Scientist: The target is a putative pterin-4-alpha-carbinolamine dehydratase: MKLTEQQIENALKELKGWEFGDDAIHTSFEFNNFKEAFSVMTRIAFEAEAQQHHPEWTNVYNELSITLSTHDAGGVTEKDIEMAKTIEDIIDAD

The starting antibody Fv, with heavy chain (HC) and light chain (LC) each numbered sequentially, is: VH: EVQLVESGGGLVQPGGSLKLSCAASGFTFSAVYINWVRQAPGKGLEWVARIENERNNYDTYYADSVKDRFTISRDDSKNTAYLQMNNLKTEDTAVYYCARNDIEELIDVAYWGQGTLVTVSS VL: QTVVTQEPSLTVSPGGTVTLTCGSSTGAVGEGNYANWVQQKPGQAPRGLIGSASNRASGTPARFSGSLLGGKAALTLSGVQPEDEAEYYCLLRHNGVSVFGGGTKLTVL

Here is the predicted structure of the unmutated complex.
């Protein structure tokens, strides 16, 4: 269930802008303004609920920091990678 | 351990050129953006340039004092950022630092290198 | 030509409280200016303390706090220690371009 560091690095090669650290994967994004940041967060929230896998995140104005991990596994799992892919798809559609 | 190591500084005459490197290790370089900041002897910090990561289209930004003379770039396959400095002037004499952001805390200039000295004099 | 203004110097007793400010010539400093605070001790490279006005970098002591106050960015040190004697720079972003303030020399006496 918990991915190895090599498995994580391989998955992140296809997800530009993510890094692995402290048993989690992290990214941040700068939107054009707060409305766009909040709109994207809203879309992520619906997908997070659908996947039953929710990010830890921080928003300051037009910047959003996202952290994904699977607490029950003590690290990064395929759930985190799938959520990261979903997030990237949402961001690219804007 | 996050490390940023600047190199390529030295003595150059006015009108000359120099290319600085910022070699990164201990983190995922492709996920961060990089700033160059300089400090003239006995003076304060001056922001020089920033280059964003690939997700942000490698967008670049420059201080007015260096615009059209300096070019920031990066090579993610080598974990290195660069500052090409052309048409150098004596007022460009400074220690040049590179710094990366902290992704989780949203901090622009969280981690810094130790700097490389550029001296422009005839 | 954005100018970022800081107090040139401030003095505080050990254990005391001091607030450094950072103003912009373009108007009130807000969240969209991404205020960063940087510490530099003599002969050393700078160190990031705070970004996005109030977020502490890893390793920044809790006695350092950042805020937006009265149209300026503010760095407050509560319970100042002798090792806090340093120069403190504010960095503000305007339309993607960043500008440092002139720095505040903090003396702990």
């Amino acid at each position: 269930m918990k991915l190895t560091e090599q498995q994580i690095e391989n998955a992140l090669k296809e997800l530009k802008g993510w890094e692995f650290g402290d048993d989690a994967i992290h990214t941040s994004f700068e939107f054009n303004n707060f409305k766009e940041a909040f709109s994207v967060m809203t879309r992520i929230a619906f997908e997070a609920e659908a996947q039953q896998h929710h990010p830890e995140w921080t928003n300051v104005y037009n910047e959003l920091s996202i952290t994904l991990s699977t607490h029950d596994a003590g690290g990064v799992t395929e759930k985190d990678i799938e959520m990261a892919k979903t997030i990237e798809d949402i961001i690219d559609a804007d | 351990e996050v490390q940023l190591v600047e190199s390529g500084g030295g003595l150059v005459q006015p009108g000359g050129s120099l290319k600085l490197s910022c070699a990164a290790s201990g983190f995922t370089f492709s996920a961060v953006y990089i700033n160059w900041v300089r400090q003239a002897p006995g003076k304060g910090l001056e922001w020089v340039a920033r280059i964003e990561n690939e997700r942000n289209n490698y967008d670049t930004y420059y201080a007015d004092s260096v615009k059209d003379r300096f070019t920031i770039s990066r090579d993610d396959s080598k974990n290195t950022a660069y500052l090409q400095m052309n048409n150098l002037k004596t007022e460009d004499t400074a220690v040049y630092y590179c710094a990366r952001n902290d992704i989780e805390e949203l901090i622009d200039v969280a981690y810094w290198g130790q700097g490389t000295l550029v001296t422009v004099s005839s | 030509q954005t100018v970022v203004t800081q107090e040139p110097s401030l003095t505080v007793s050990p254990g005391g409280t001091v607030t450094l400010t950072c103003g912009s010539s373009t108007g009130a400093v807000g969240e969209g200016n991404y205020a960063n605070w940087v510490q530099q001790k003599p002969g050393q490279a700078p160190r990031g303390l705070i970004g996005s006005a109030s977020n502490r970098a890893s390793g920044t002591p809790a006695r350092f706090s950042g805020s937006l106050l009265g149209g300026k960015a503010a760095l407050t040190l509560s319970g100042v220690q002798p090792e806090d004697e340093a120069e403190y720079y504010c960095l503000l972003r305007h339309n993607g371009v960043s500008v440092f303030g002139g720095g505040t020399k903090l003396t702990v006496l």

Colleague: All structures and outcomes here are computed rather than measured, with each predicted complex scored at its interface.

Scientist: The first step is HC R55N. What does that arginine touch, and how does asparagine fare?

Colleague: HC R55, in CDR-H2, forms a salt bridge with target E88, rests against F29, and hydrogen-bonds to T27 and the backbones of G17 and S28. The mutant is far inferior by the score to the start, our reference. It has no reliable pose; probably the short, neutral amide cannot span those partners.

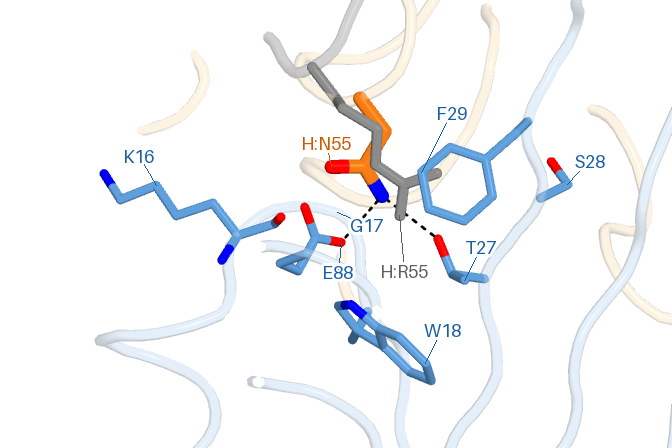
HC R55N, with the old side chain gray, the new one orange, and target residues including T27, F29 and E88 blue. The close-ups each come from a single predicted structure, whose polar contacts are dashed; the text counts only contacts that most of the models share.

Scientist: What about HC E52M with LC S52R?

Colleague: HC E52, in CDR-H2, sits near the like charge of target E30, and LC S52, in CDR-L2, touches target V60. The score is essentially unchanged, so the reference stays. Methionine makes no steady contact, while arginine keeps V60 and forms salt bridges with target E30 and E63. Target E63 also loses its packing with LC Y34 and its proximity to acidic HC D108, so gains and losses may cancel.

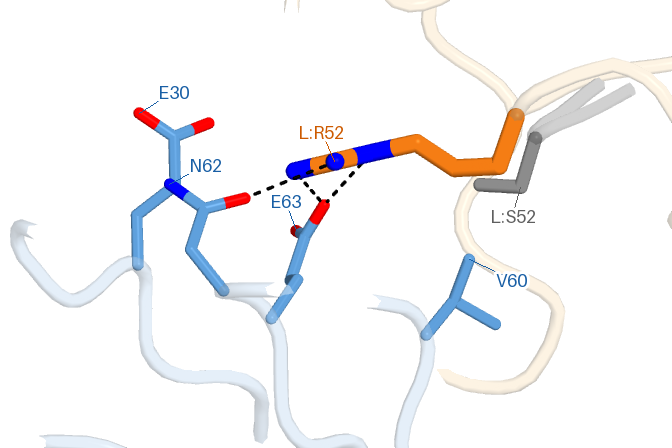
LC S52R with target E30, V60, N62 and E63.

Scientist: And HC I103K, in CDR-H3?

Colleague: The isoleucine lies against target strand residues E19, H26, T27 and S28, with a backbone hydrogen bond to S65. Lysine brings a large predicted loss. The binder cannot be placed confidently, perhaps because burying a charge in that spot is costly.

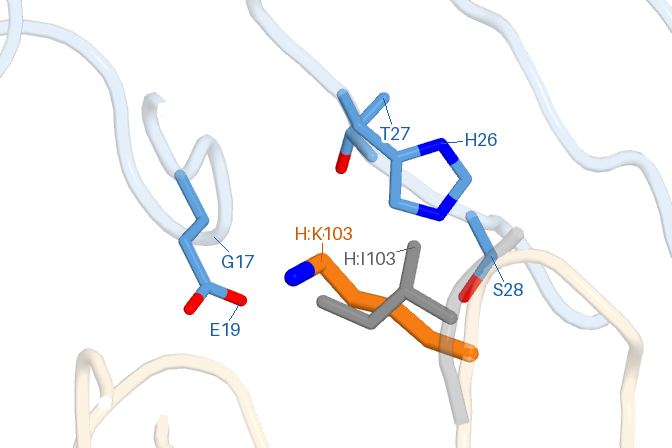
HC I103K with target E19, H26, T27 and S28.

Scientist: In the same loop, what does HC L106H do?

Colleague: The leucine packs against target V60, E63 and S65. With histidine, the modelled interface deteriorates sharply. No dependable pose emerges, but a polar ring is plausibly a poor substitute for aliphatic packing on V60.

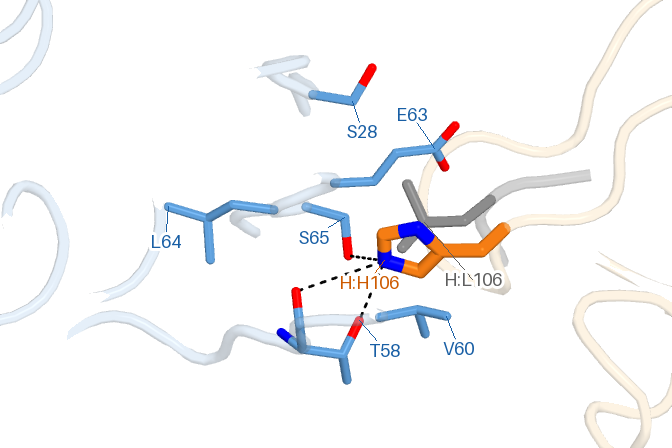
HC L106H with target V60, E63 and S65.

Scientist: How does HC R55Y compare?

Colleague: It replaces the arginine that reaches target T27, F29 and E88, and it is far inferior by the score. The pose is uncertain. Tyrosine could pack on F29, but presumably cannot supply the charge or the multiple hydrogen bonds.

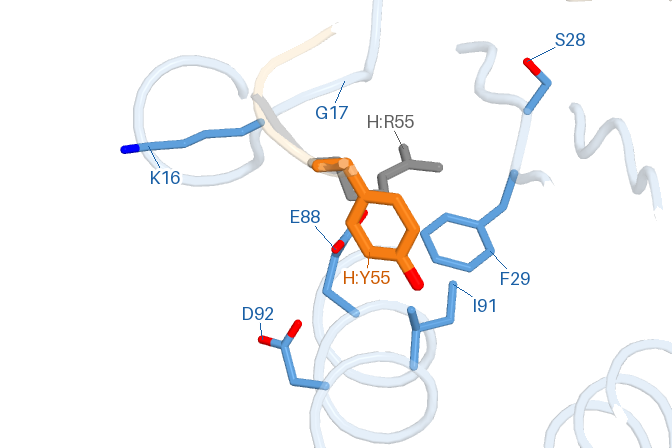
HC R55Y laid onto the reference pose, with target S28, F29 and E88.

Scientist: What about its neighbour, with HC E54R?

Colleague: The glutamate leans on target loop residue K16 and forms a salt bridge with it. Reversing the charge is a predicted loss. There is no trustworthy pose, though repulsion between arginine and K16 is a likely cause.

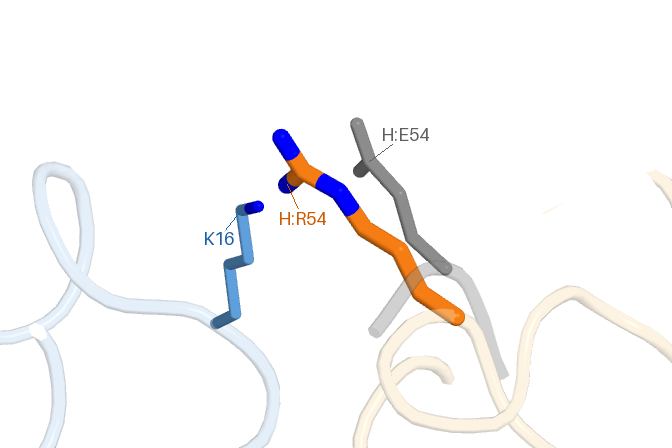
HC E54R with target K16.

Scientist: The next step combines HC T28S and HC I103F.

Colleague: HC T28, in CDR-H1, touches target E19, while HC I103 covers target E19 and H26 through S28. The modelled interface deteriorates greatly, leaving no credible pose. Phenylalanine may be too bulky, but the two mutations' effects cannot be separated.

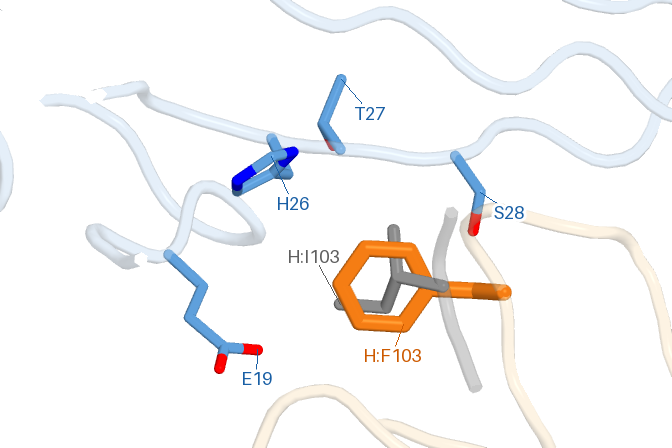
HC I103F with target E19, H26, T27 and S28.

Scientist: What happens with HC R55T?

Colleague: This exchanges the partner of target E88 and T27 for a small hydroxyl side chain. The predicted loss is large. The binding mode is unresolved, and threonine probably lacks both reach and charge, as asparagine does.

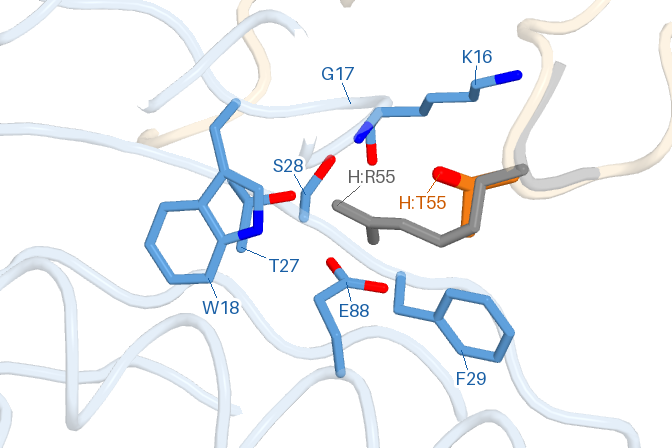
HC R55T laid onto the reference pose, with target T27, F29 and E88.

Scientist: And HC R55Y together with LC Y34F?

Colleague: Besides the arginine's network around target E88, this alters a CDR-L1 tyrosine that hydrogen-bonds to target N62 and touches E63. The pair is inferior to the reference by the score, again without a reliable pose. The drop is smaller than for HC R55Y alone, hinting that LC Y34F offsets part of it.

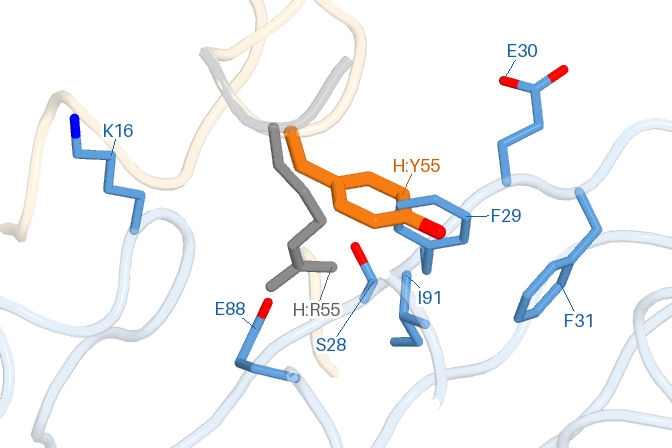
HC R55Y from the double mutant, laid onto the reference pose, with target F29, E30 and E88.

Scientist: How about HC R55L?

Colleague: The arginine both packs on target F29 and makes polar contacts around it. With leucine, the modelled interface deteriorates severely, and placement is uncertain. Since amide, aromatic, hydroxyl and aliphatic replacements all lose, the site seems to need arginine's combination of length, charge and hydrogen-bond donors.

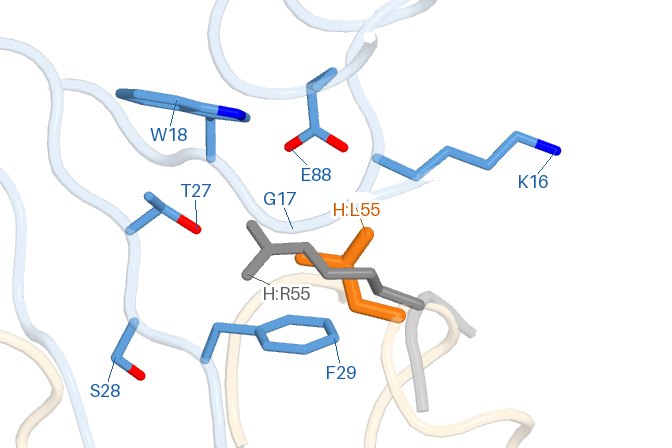
HC R55L laid onto the reference pose, with target T27, F29 and E88.

Scientist: One position along, what does HC N56Y do?

Colleague: The asparagine only grazes target E30. Tyrosine gives a predicted gain, and this variant becomes the reference. HC Y56 hydrogen-bonds to the backbone of target E30, probably thanks to its longer reach. Hydrogen bonds also appear from LC Y34 to target E30 and from LC S52 to target E63.

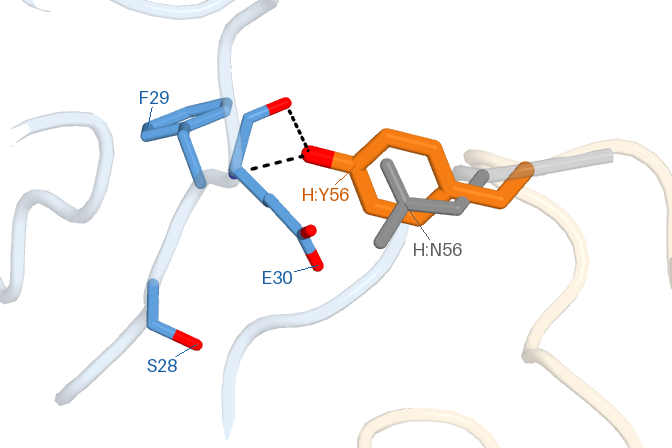
HC N56Y with target S28, F29 and E30.

Scientist: Next come HC E54I and HC E104R together.

Colleague: In this reference, HC E54 hardly reaches target K16. HC E104, in CDR-H3, rests on target H26, makes a backbone hydrogen bond to S65, and lies near acidic D22. The pair is superior by the score, and both are carried forward. Isoleucine packs against target K16, while arginine keeps the H26 and S65 contacts and adds a salt bridge to target E56. Two hydrogen bonds go, from HC R55 to the target S28 backbone and from the HC I103 backbone to target S65. Better charge matching and packing may outweigh that, though neither mutation is tested alone.

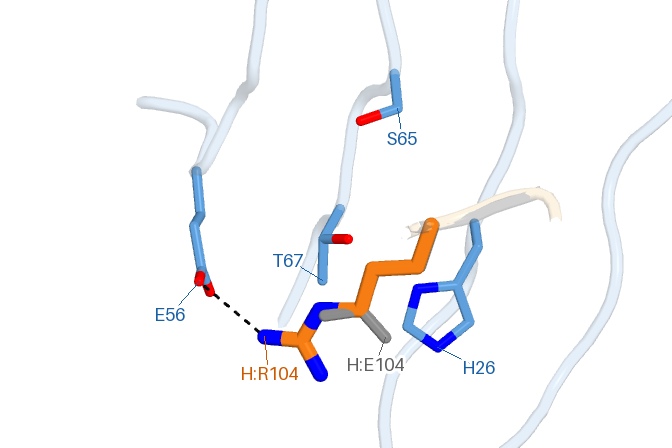
HC E104R with target H26, E56, S65 and T67.

Scientist: What about HC E52K with LC S54T?

Colleague: HC E52 still faces the like charge of target E30, and LC S54, in CDR-L2, has no stable target contact. The modelled interface improves, making this the reference. Lysine forms a salt bridge with target E30, while threonine also has no stable contact. HC Y33 gains a hydrogen bond to target E30, LC Y34 meets target V60, and LC R93 shifts its salt bridge from target E30 to E63. That glutamate loses its hydrogen bond with LC S52 and its closeness to HC D108. Turning repulsion into attraction is a plausible reason, although the gain belongs to the pair.

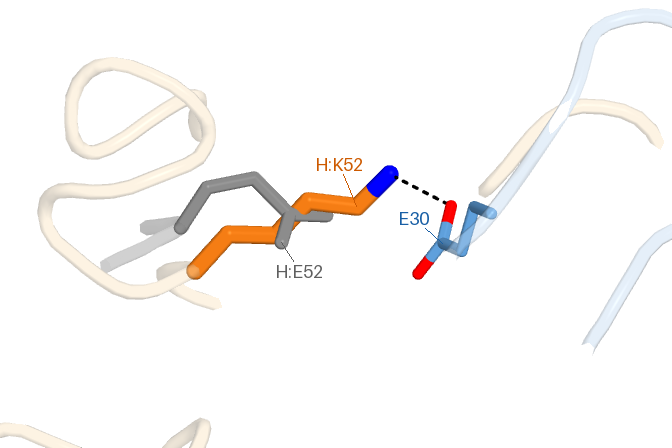
HC E52K with target E30.

Scientist: Then how does HC K52H fare?

Colleague: It replaces the lysine paired with target E30, and the result is a predicted loss, so lysine stays. Histidine only brushes E30, the new HC Y33 and LC Y34 contacts vanish, LC R93 returns to target E30, and HC D108 again lies near target E63. This single mutation suggests that a full positive charge here organizes the surrounding contacts.

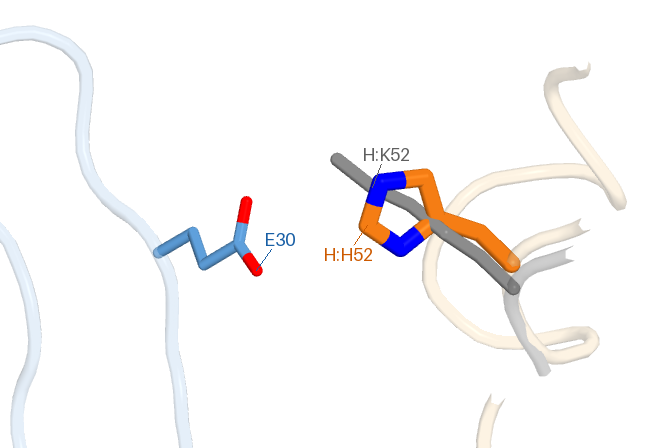
HC K52H with target E30.

Scientist: And HC R100P with HC I103L, both in CDR-H3?

Colleague: HC R100 forms a salt bridge with target E19, and HC I103 sits on target E19, H26, T27 and S28. The variant is inferior by the score and is set aside. Proline loses the bridge; leucine loses target S28 but makes a backbone hydrogen bond to S65. HC A31 leaves target W18 and E19, and HC R104 trades target E56 for D22. The lost charge, a constrained backbone or altered packing could each contribute.

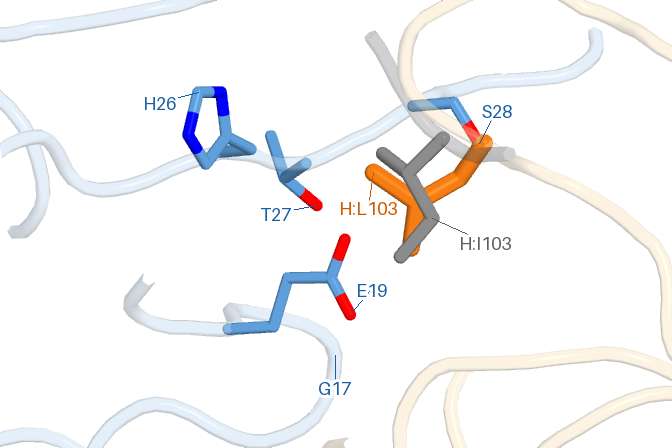
HC I103L with target E19, H26, T27 and S28.

Scientist: What does LC Y34F do alone?

Colleague: The tyrosine now touches target V60 and E63 and hydrogen-bonds to N62. Removing its hydroxyl is a predicted gain, and the mutant becomes the reference. Phenylalanine gives up the hydrogen bond, keeps both packing contacts and adds target Y61. A nonpolar ring may simply sit better against V60 and Y61.

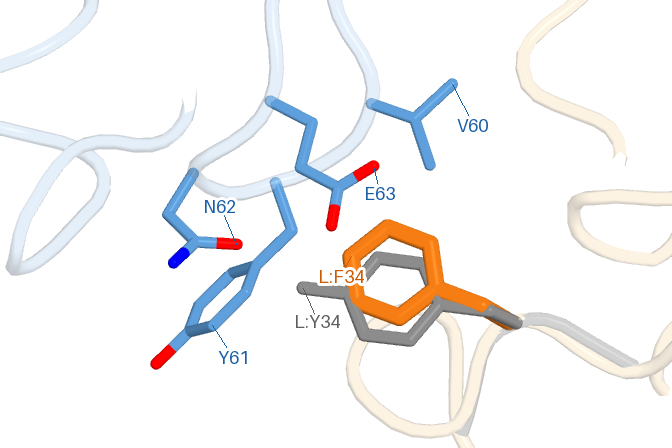
LC Y34F with target V60, Y61, N62 and E63.

Scientist: How about HC F27W, in CDR-H1?

Colleague: The phenylalanine makes only glancing contact with target E19. The score stays about level, so the reference stands. Tryptophan packs against target I8, E9, L12 and F20, and the contacts do not explain why that brings no gain.

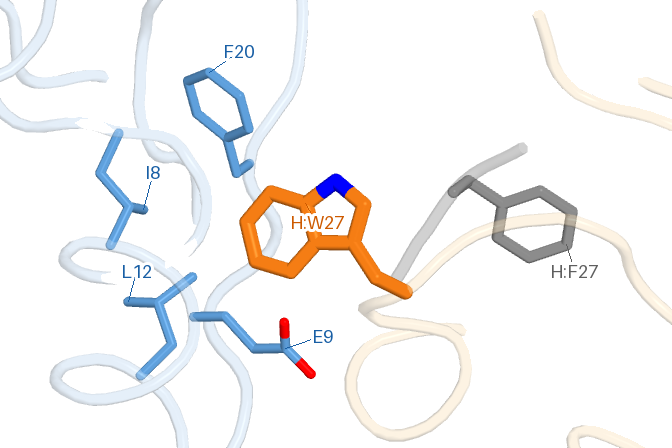
HC F27W, with the old binder laid onto the new pose, and target I8, E9, L12 and F20.

Scientist: Which design is best overall?

Colleague: The one carrying HC E52K, E54I, N56Y and E104R with LC Y34F and S54T. It is far superior to the start by the score, and its interface is confidently predicted: VH: EVQLVESGGGLVQPGGSLKLSCAASGFTFSAVYINWVRQAPGKGLEWVARIKNIRYNYDTYYADSVKDRFTISRDDSKNTAYLQMNNLKTEDTAVYYCARNDIRELIDVAYWGQGTLVTVSS VL: QTVVTQEPSLTVSPGGTVTLTCGSSTGAVGEGNFANWVQQKPGQAPRGLIGSATNRASGTPARFSGSLLGGKAALTLSGVQPEDEAEYYCLLRHNGVSVFGGGTKLTVL

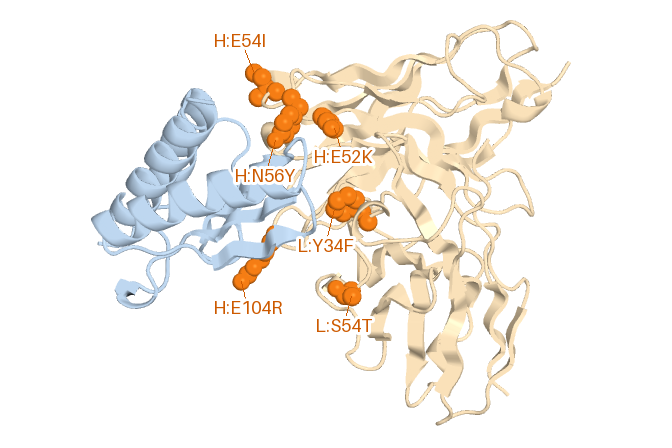
The final complex, with the target pale blue, the binder pale orange, and side chains that differ from the start as orange spheres.

Scientist: So what does this target want from a binder?

Colleague: The predictions favor positive side chains facing its glutamates: HC R55 at target E88, HC K52 at E30, HC R100 at E19, HC R104 at E56 and LC R93 at E63. Single mutations support the first two most directly. They also favor aliphatic HC I103 and L106 on the target's strands, HC Y56 reaching the target E30 backbone, and nonpolar LC F34 against target V60 and Y61.

They argue against replacing HC R55 or I103, putting histidine at HC 52 or 106, or placing a positive charge at HC 54 beside target K16. Extra contacts alone, as with HC W27, need not bring a predicted gain.